A minibinder against a Kribbella PKD domain-containing protein: notes on its replacements

The target is a PKD domain-containing protein from the bacterium Kribbella, and the chain used here may be only one domain of it. Target sequence: MKVQPNGRTLVNLDTIVYTDDSKMTRTTVTLLGFPVVVEATPISYTWSFGDGSPALTTSTPGKAYPSKEITHKYMKRAAVSLTLTTNYAARFNVADTGWQYVDGTVPITGPATPLLVREAVPVLVDPGR

The binder is a 92-residue minibinder. Starting sequence: QLDLTIIIDSAEKVSDTERNIRLRVRIGDGRERPIYLRQEADDPDDDDDDPDGDRVYFYAYVNYADYSDDDREAIEEAVEAVIEEAAYIFDQ

The predicted pose of the binder on its target:
């Protein structure tokens, strides 16, 4: 997953989350000596923000700045960890014998993304005083 | 509420903890006027019991001769908006 601002954000800022994982992937694995082609397509995304807020599930992967498509506001200074669980629709083909669909979705949780939430303090200075 | 126009002329990352932003602000139909914004990373008074995280200070250099007293809230709003946009720009 991607987070903007990266590594550190501000209290009450629309912190952006997105992922580049939006396309079907194809992988070949060997099971019991047979080649198995696995196709997996993202169908939804579950975002955990690491601040005790409820997880958010979206049907879109989000977009990078300036888009603010999927955002979260942290309201307290903290060190948090964000995770993304991508829910896949999957099918597989064992040794070219035909496609079979996995029942339901396959949830895959990526690595935690650390984020430091800081408070911005504006100070107005009149140089002529 | 006054309409704000904000133009960021330059943004310089001096270090991981110090950043300078030059901007122009127009309030309503007024003239565009410069503001210099400087980020310092460290809280100069660490005794204010902040065990849970950091504060980051932003010094906005504003010549009040260029602004009325009634425009003060609009200046503060403009500074806050630039601080927010700078966060996305500087921290990719």
């Amino acid at each position: 997953m991607k987070v903007q601002p990266n590594g550190r954000t501000l209290v009450n800022l629309d912190t952006i989350v997105y992922t580049d994982d939006s396309k079907m992937t194809r992988t070949t694995v060997t099971l019991l000596g047979f080649p198995v082609v696995v196709e997996a397509t993202p169908i939804s995304y579950t975002w955990s923000f690491g601040d005790g807020s409820p997880a958010l599930t979206t049907s879109t992967p989000g977009k990078a700045y300036p888009s603010k498509e999927i955002t979260h506001k942290y309201m307290k200074r903290a060190a948090v960890s964000l995770t993304l669980t991508t829910n896949y629709a999957a099918r597989f083909n064992v040794a070219d014998t035909g496609w079979q669909y996995v029942d339901g979705t396959v949830p895959i949780t990526g690595p935690a993304t650390p984020l430091l939430v800081r408070e911005a303090v504006p100070v107005l200075v009149d140089p002529g005083r | 509420q006054l309409d704000l126009t904000i133009i960021i002329d330059s943004a310089e990352k001096v270090s991981d903890t110090e950043r300078n932003i030059r901007l122009r602000v127009r309030i309503g139909d007024g003239r565009e006027r410069p503001i210099y914004l400087r980020q310092e990373a460290d809280d100069p008074d660490d005794d204010d019991d902040d065990p849970d995280g950091d504060r980051v200070y932003f010094y906005a250099y504003v010549n009040y001769a260029d602004y009325s007293d009634d425009d003060r809230e609009a200046i503060e709003e403009a500074v806050e908006a630039v601080i927010e946009e700078a966060a996305y720009i500087f921290d990719q």

No binding has been measured here; both the structures and the effects described are a model's computed output.

The site centres on the target strand running from Leu116 to Val125. In the starting design the binder's fourth strand, roughly Arg55 to Val62, lies alongside it, and the two are joined by backbone hydrogen bonds. The binder's first helix covers a second patch, made of target residues Gln4, Pro5, Leu13, Ile16, Tyr65 and Lys68, where binder Tyr88 makes most of the contacts. Each mutant is compared with the best design so far, and its replacements are carried forward only if it comes out ahead.

The first mutant carries E84F, on the binder's helix, and computed binding hardly moves. Glu84 rests against target Leu13. Phe84 still does, and adds Leu10 and Asn12. An aromatic ring suits a leucine-lined spot, but the extra contact brings no visible gain, perhaps because this is the margin of the interface.

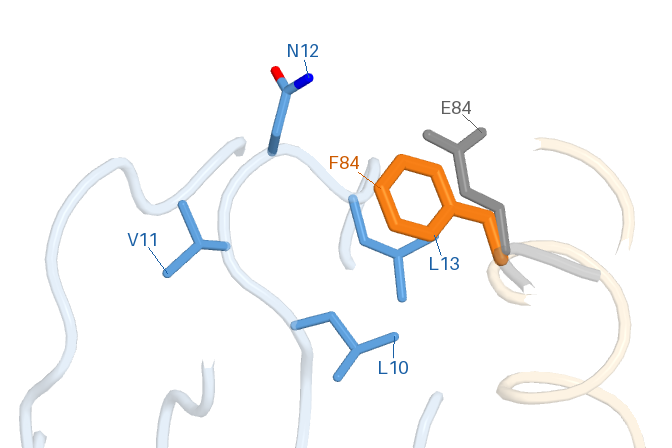
E84F in close-up, with the old side chain in gray, the new one in orange and target residues Leu10, Val11, Asn12 and Leu13 in blue. Each close-up shows one of several predicted models, with close polar atoms joined by dashes; the text goes by what most predictions agree on, which may be fewer bonds.

The next mutant pairs D54M, in the loop before strand 4, with Y88F, on the helix. Together they leave predicted affinity about level. Met54 keeps the backbone pairing with target Glu119 and gains packing on Arg77, Ala78 and Leu116. Phe88 keeps the broad packing of Tyr88 but loses its hydrogen bond to the backbone of target Asp14. The new methionine contacts may offset that loss, though the pair cannot show it.

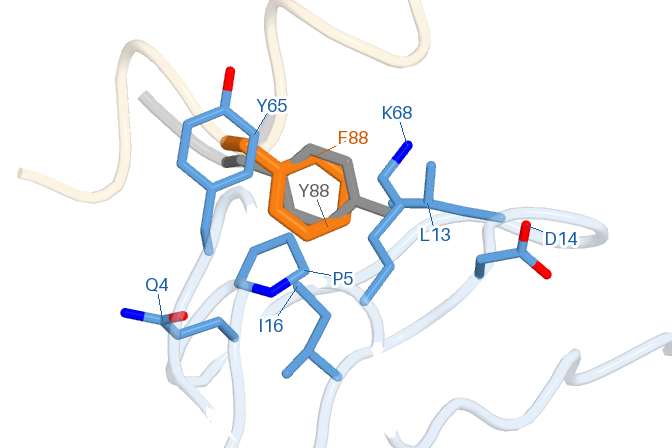
Y88F in close-up, with target residues Gln4, Pro5, Leu13, Asp14, Ile16, Tyr65 and Lys68.

R19Y, on strand 2, and V62I, near the end of strand 4, are tried together, and the prediction separates this mutant little from the best design so far. Arg19 sits near target Arg8, an unhelpful pairing of like charges; Tyr19 removes it but finds no lasting contact of its own. Ile62 keeps the backbone pairing with target Val125 and reaches Leu124, which Val62 does not. Neither change seems to carry much weight here.

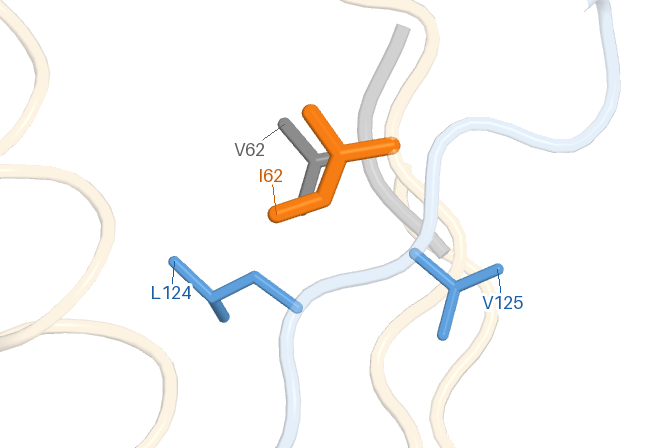
V62I in close-up, with target residues Leu124 and Val125.

V56A, on strand 4, comes with I83D, on the helix, and computed binding goes down sharply. Val56 packs on target Arg118 and Ala120, while Ile83 packs on Pro122. The model finds no trustworthy placement for the mutant, so its new contacts cannot be read. A charged aspartate is a likely misfit against a proline, but the two replacements cannot be told apart.

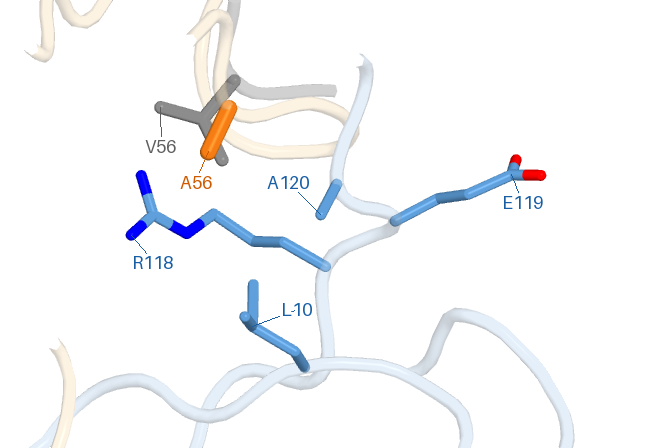
V56A in close-up, with target residues Leu10, Arg118, Glu119 and Ala120.

Y64F, in the loop after strand 4, is joined by E76K, on the helix. This mutant comes out ahead in the prediction, and both replacements are carried forward. Tyr64 touches only target Asp126, whereas Phe64 also covers Leu124 and Val125. Residue 76 shifts its packing from Leu124 to Pro122. The less polar phenylalanine suits the two aliphatic side chains, which may account for some of the gain; the share due to Lys76 is unknown.

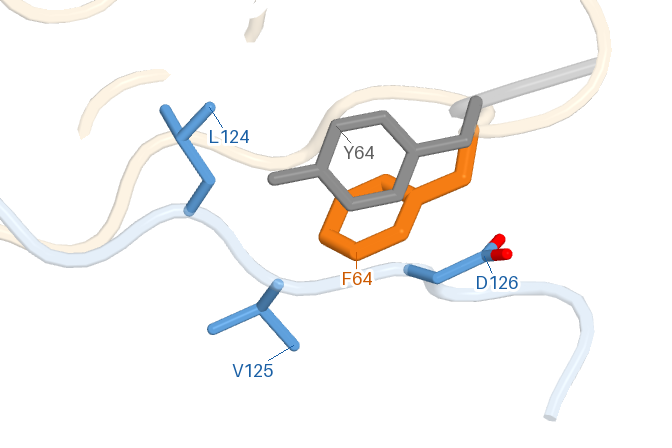
Y64F in close-up, the old binder laid onto the new pose, with target residues Leu124, Val125 and Asp126.

E85Q, on the helix, is neutral in the prediction. Glu85 forms a hydrogen bond to target Tyr65 and a salt bridge with Lys68. Gln85, which has no charge, gives up both and only grazes Tyr65. On paper that is a real loss, yet the model assigns it no clear cost, possibly because the salt bridge lies at the rim.

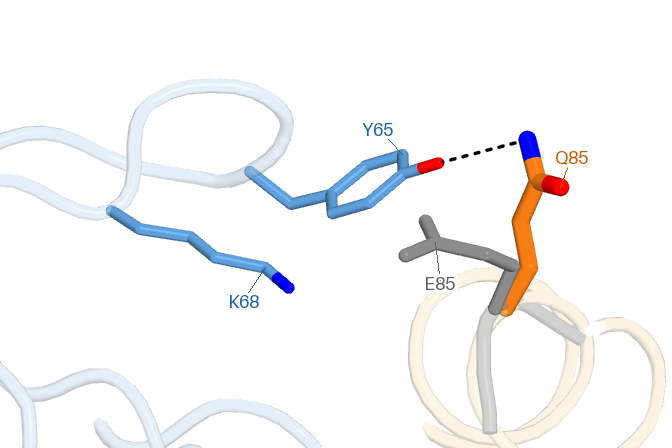
E85Q in close-up, with target residues Tyr65 and Lys68.

F64Y and Y88N are combined next, and the mutant is expected to reduce affinity greatly. Tyr64 loses the contact with target Val125 but keeps Leu124 and Asp126. The change at 88 is much larger: Tyr88 packs on seven target residues and bonds to the backbone of Asp14, while Asn88 keeps only Tyr65. A small polar side chain cannot fill the space of an aromatic ring, so Y88N is the likelier cause, though not an isolated one.

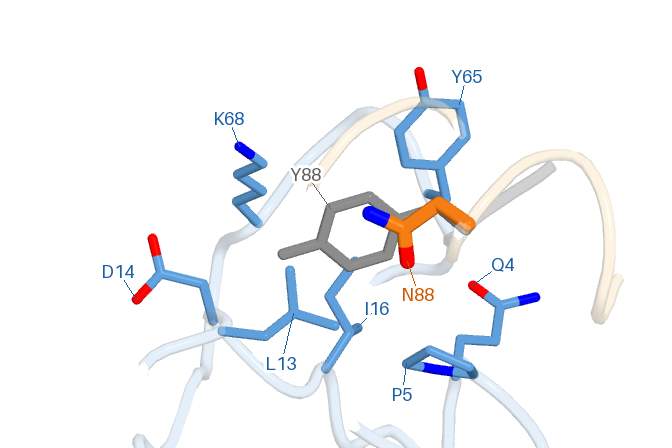
Y88N in close-up, with target residues Gln4, Pro5, Leu13, Asp14, Ile16, Tyr65 and Lys68.

With N63Y, in the loop beside Phe64, computed binding stays where it was. Asn63 makes only marginal contact with target Asp126 and Pro127; Tyr63 settles on Pro127 and Gly128. The larger ring does find a surface, but one in a loop at the edge of the site, which may be why it adds little.

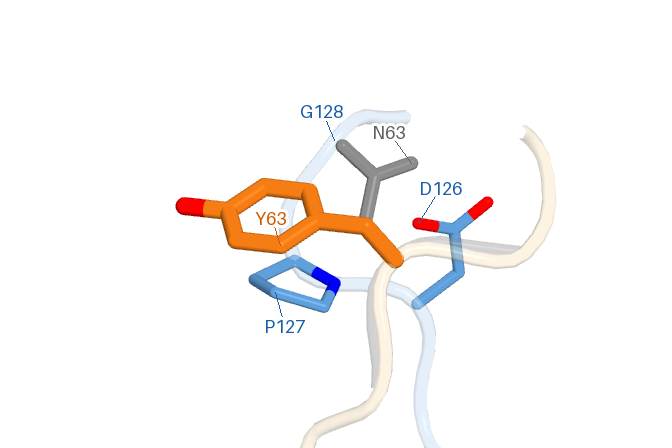
N63Y in close-up, with target residues Asp126, Pro127 and Gly128.

D54Y and Y88Q make up the next mutant, which falls far behind in the prediction. Tyr54 keeps the backbone pairing with target Glu119 and the packing on Arg118, and adds Leu116, so nothing is visibly lost there. Gln88 still bonds to the backbone of Asp14, but its packing shrinks to Ile16 and Tyr65. The missing aromatic bulk at 88 is the probable reason: the hydrogen bond alone does not seem to be enough.

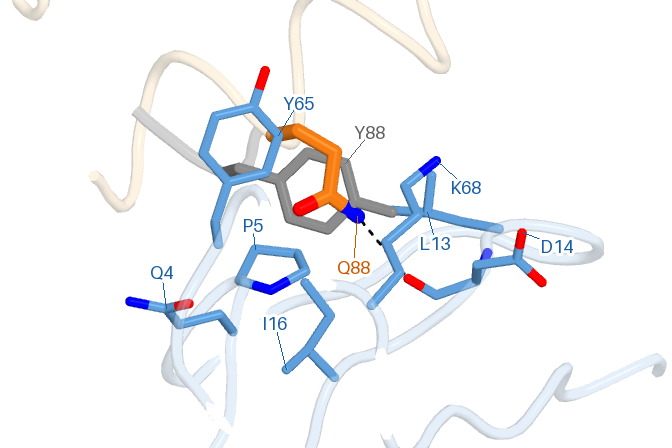
Y88Q in close-up, modelled alongside D54Y, with target residues Gln4, Pro5, Leu13, Asp14, Ile16, Tyr65 and Lys68.

Y59Q, on strand 4, is tested with Y88Q, and again a large drop in affinity is predicted. Tyr59 packs on target Val123 and Val125, and Gln59 holds only Val125. Gln88 keeps its bond to the Asp14 backbone but packs on Tyr65 alone. Binder Asp91 also loses its links to Asn6 and Arg8. Both replacements put a polar amide in place of an aromatic ring, and both may contribute.

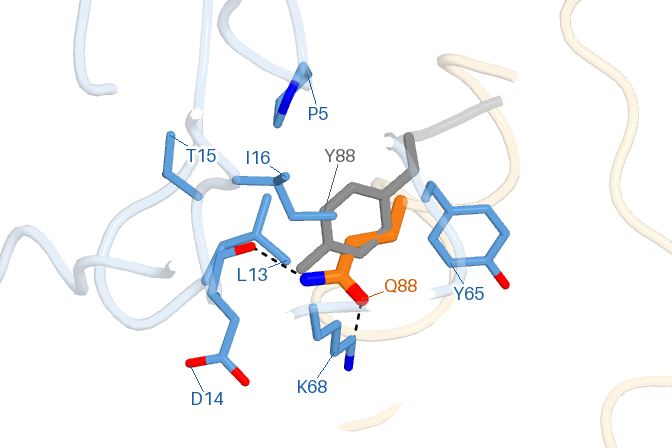
Y88Q in close-up, modelled alongside Y59Q, with target residues Pro5, Leu13, Asp14, Thr15, Ile16, Tyr65 and Lys68.

V62I returns, now with F64N, and this mutant comes out behind in the prediction. Ile62 again reaches target Leu124 and keeps its backbone pairing with Val125. Asn64 holds on to Asp126 but lets go of Leu124 and Val125. Putting a polar side chain beside those aliphatic residues is a plausible cause, although the pair does not prove it.

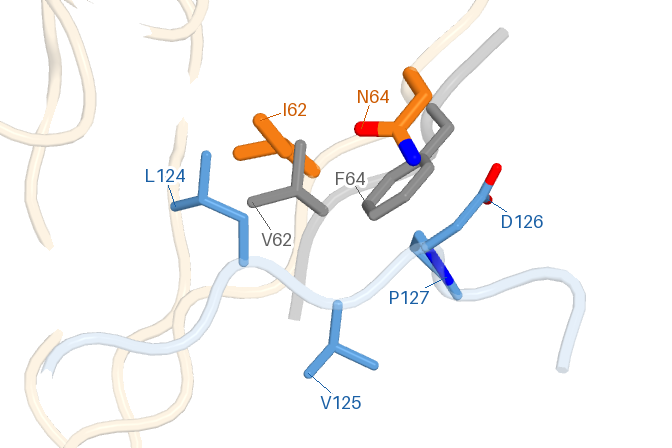
V62I and F64N in close-up, with target residues Leu124, Val125, Asp126 and Pro127.

R55Y, at the start of strand 4, neither raises nor lowers predicted affinity appreciably. Arg55 has a salt bridge with target Glu119 but sits close to the like-charged Arg77. Tyr55 gives up both and gains a hydrogen bond to Arg77, while packing on Arg77, Glu119 and Val121. One favourable set of contacts seems to replace another.

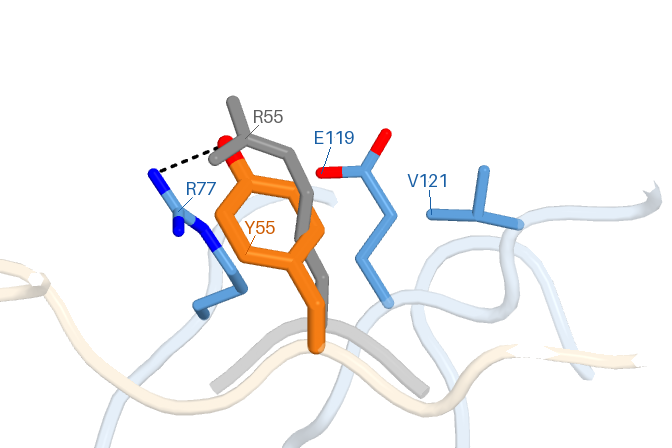
R55Y in close-up, with target residues Arg77, Glu119 and Val121.

R55K and F58E, both on strand 4, are expected to reduce affinity severely when combined. Arg55 bridges to target Glu119, and Phe58 packs on Ala120 while its backbone pairs with Val121 and Val123. The mutant has no reliable pose, so what replaces these contacts is unknown. Lysine keeps the positive charge of Arg55, which makes the acidic Glu58, placed where a greasy ring had been, the stronger suspect.

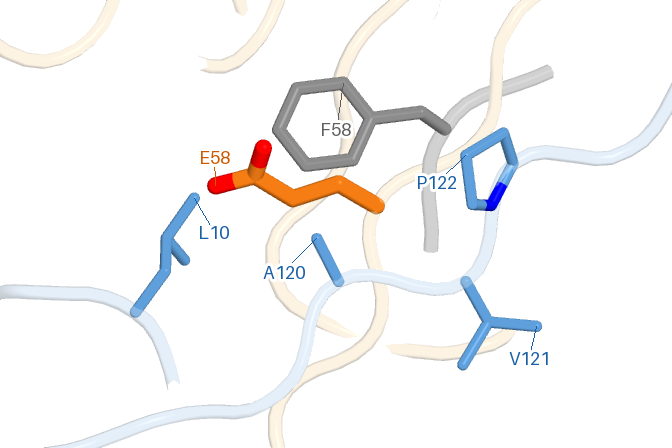
F58E in close-up, with target residues Leu10, Ala120, Val121 and Pro122.

V62L, alone on strand 4, makes computed binding go up, and Leu62 is carried forward. Val62 offers the target only its backbone pairing with Val125. Leu62 keeps that and packs on Leu124, a sensible match of two aliphatic side chains. Contacts do not tell the whole story, since Ile62 reached Leu124 too without a gain in either of its pairings.

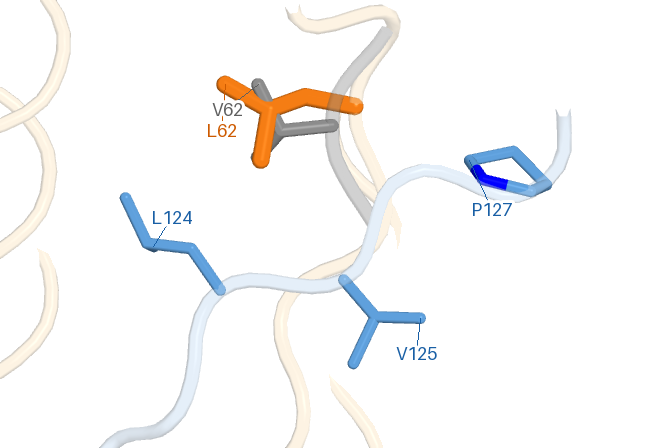
V62L in close-up, with target residues Leu124, Val125 and Pro127.

D54E and E85P come together, and the mutant ranks below the best design so far in predicted binding. Glu54 keeps the backbone pairing with target Glu119 but no longer packs on Arg77. Pro85 makes no steady contact, so the links to Tyr65 and Lys68 go. Proline fits poorly within a helix, which may matter more than the lost contacts, given that E85Q lost them without clear cost.

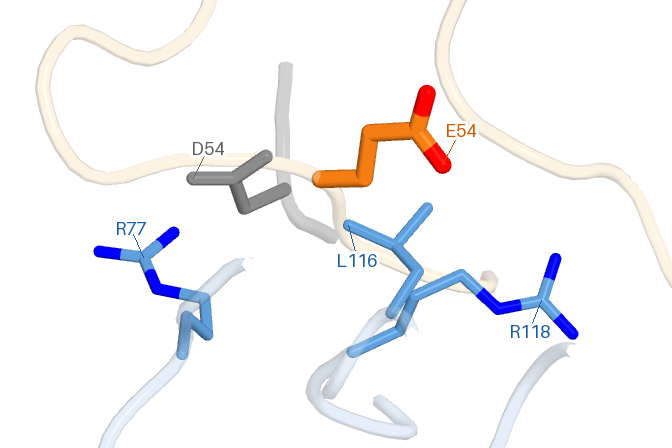
D54E in close-up, with target residues Arg77, Leu116 and Arg118.

F64Y is tried again, this time with I83V on the helix, and the prediction puts this mutant behind. Tyr64 keeps all three of Phe64's target contacts and adds a hydrogen bond to the backbone of Leu124. Ile83 has only slight contact with Leu10, Ala120 and Pro122, and the smaller Val83 loses the last of these. These contacts do not explain the drop.

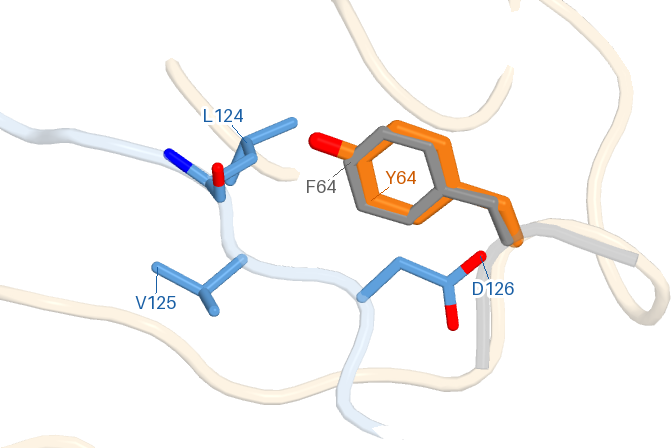
F64Y in close-up, with target residues Leu124, Val125 and Asp126.

D54S, alone in the loop, gives a computed affinity much like that of the best design so far. Asp54 packs on target Arg77 and pairs through its backbone with Glu119. Ser54 does the same and adds a hydrogen bond to Arg77. It also gives up a negative charge near an arginine, so gain and loss may cancel.

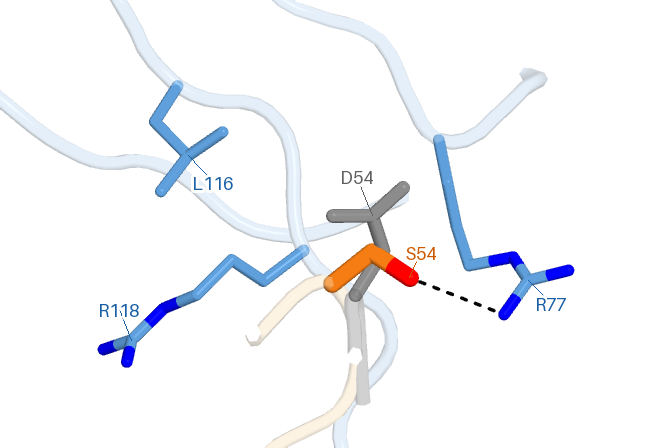
D54S in close-up, with target residues Arg77, Leu116 and Arg118.

K76H, on the helix, brings no meaningful change in predicted binding. Lys76 packs on target Pro122 and Leu124. His76 keeps both and adds a hydrogen bond to the backbone of Pro122. The extra bond earns nothing visible, so the shared packing may be what counts at this position.

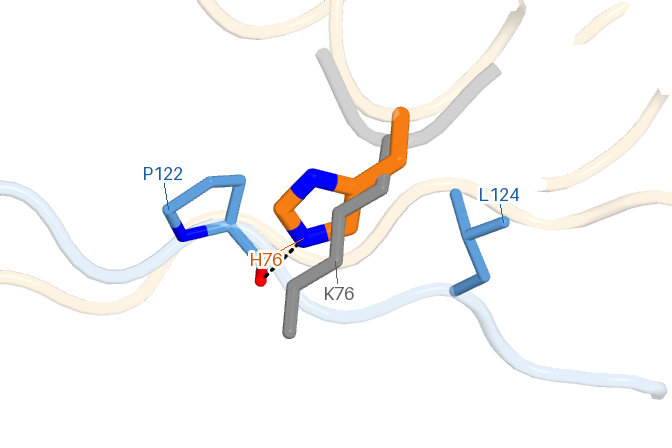
K76H in close-up, with target residues Pro122 and Leu124.

The last mutant has Y88F alone, and it comes out behind in the prediction. Phe88 keeps nearly all the packing on the target, from Gln4 to Lys68, but loses the hydrogen bond to the backbone of Asp14. With the ring retained, the missing hydroxyl is the likely reason. The same replacement cost nothing clear beside D54M, in the earlier design, so its price may depend on the surroundings.

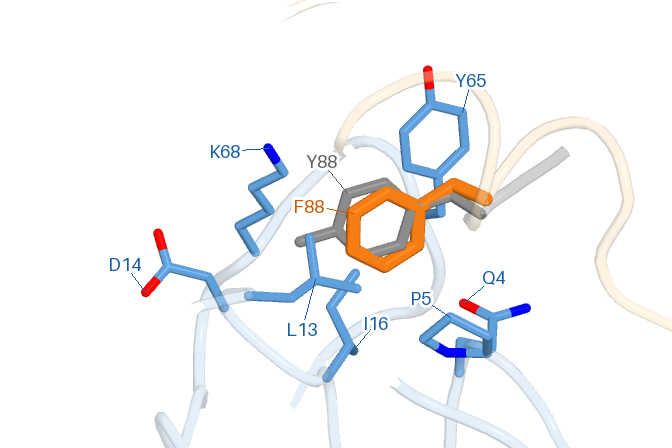
Y88F in close-up, with target residues Gln4, Pro5, Leu13, Asp14, Ile16, Tyr65 and Lys68.

The overall best is therefore the starting design with Y64F, E76K and V62L. Final sequence: QLDLTIIIDSAEKVSDTERNIRLRVRIGDGRERPIYLRQEADDPDDDDDDPDGDRVYFYAYLNFADYSDDDREAIKEAVEAVIEEAAYIFDQ

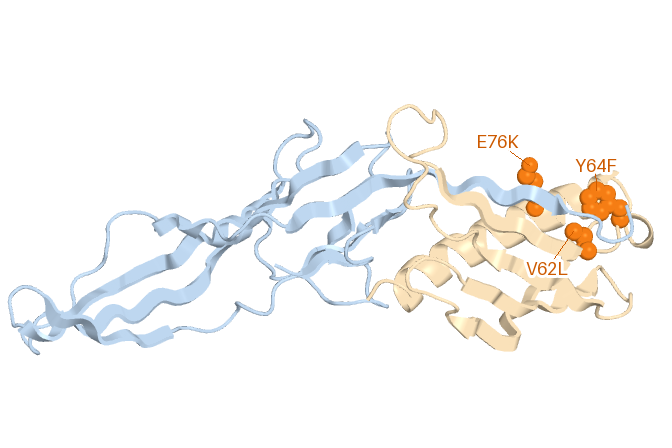
The whole final complex, with the target in pale blue, the binder in pale orange and the side chains that differ from the start as orange spheres.

For this target, the predictions favor a binder strand paired through its backbone with the target strand from Glu119 to Val125, and a helix that places a tyrosine on the patch around Leu13 and Tyr65. Position 88 has the clearest demand: an aromatic ring for packing, with a hydroxyl to reach the backbone of Asp14. Asparagine and glutamine there always accompany large predicted losses, though always with a second replacement.

Next to target Leu124 and Val125, the predictions favor nonpolar side chains: leucine at 62, which does better than valine on its own, and probably phenylalanine at 64, where every test came in a pair. Shape appears to matter as well as greasiness, since isoleucine at 62 shows no benefit. Along strand 4, it looks wise to keep Val56, Phe58 and Tyr59, and to avoid acidic side chains facing Ala120 and Pro122, though those warnings also rest on paired replacements.

The rim is more forgiving. Positions 54, 55, 63, 76, 84 and 85 each accept at least one quite different side chain with little predicted change, so added contacts or charge pairs there are weak grounds for expecting tighter binding. Proline at 85, within the helix, is still best avoided.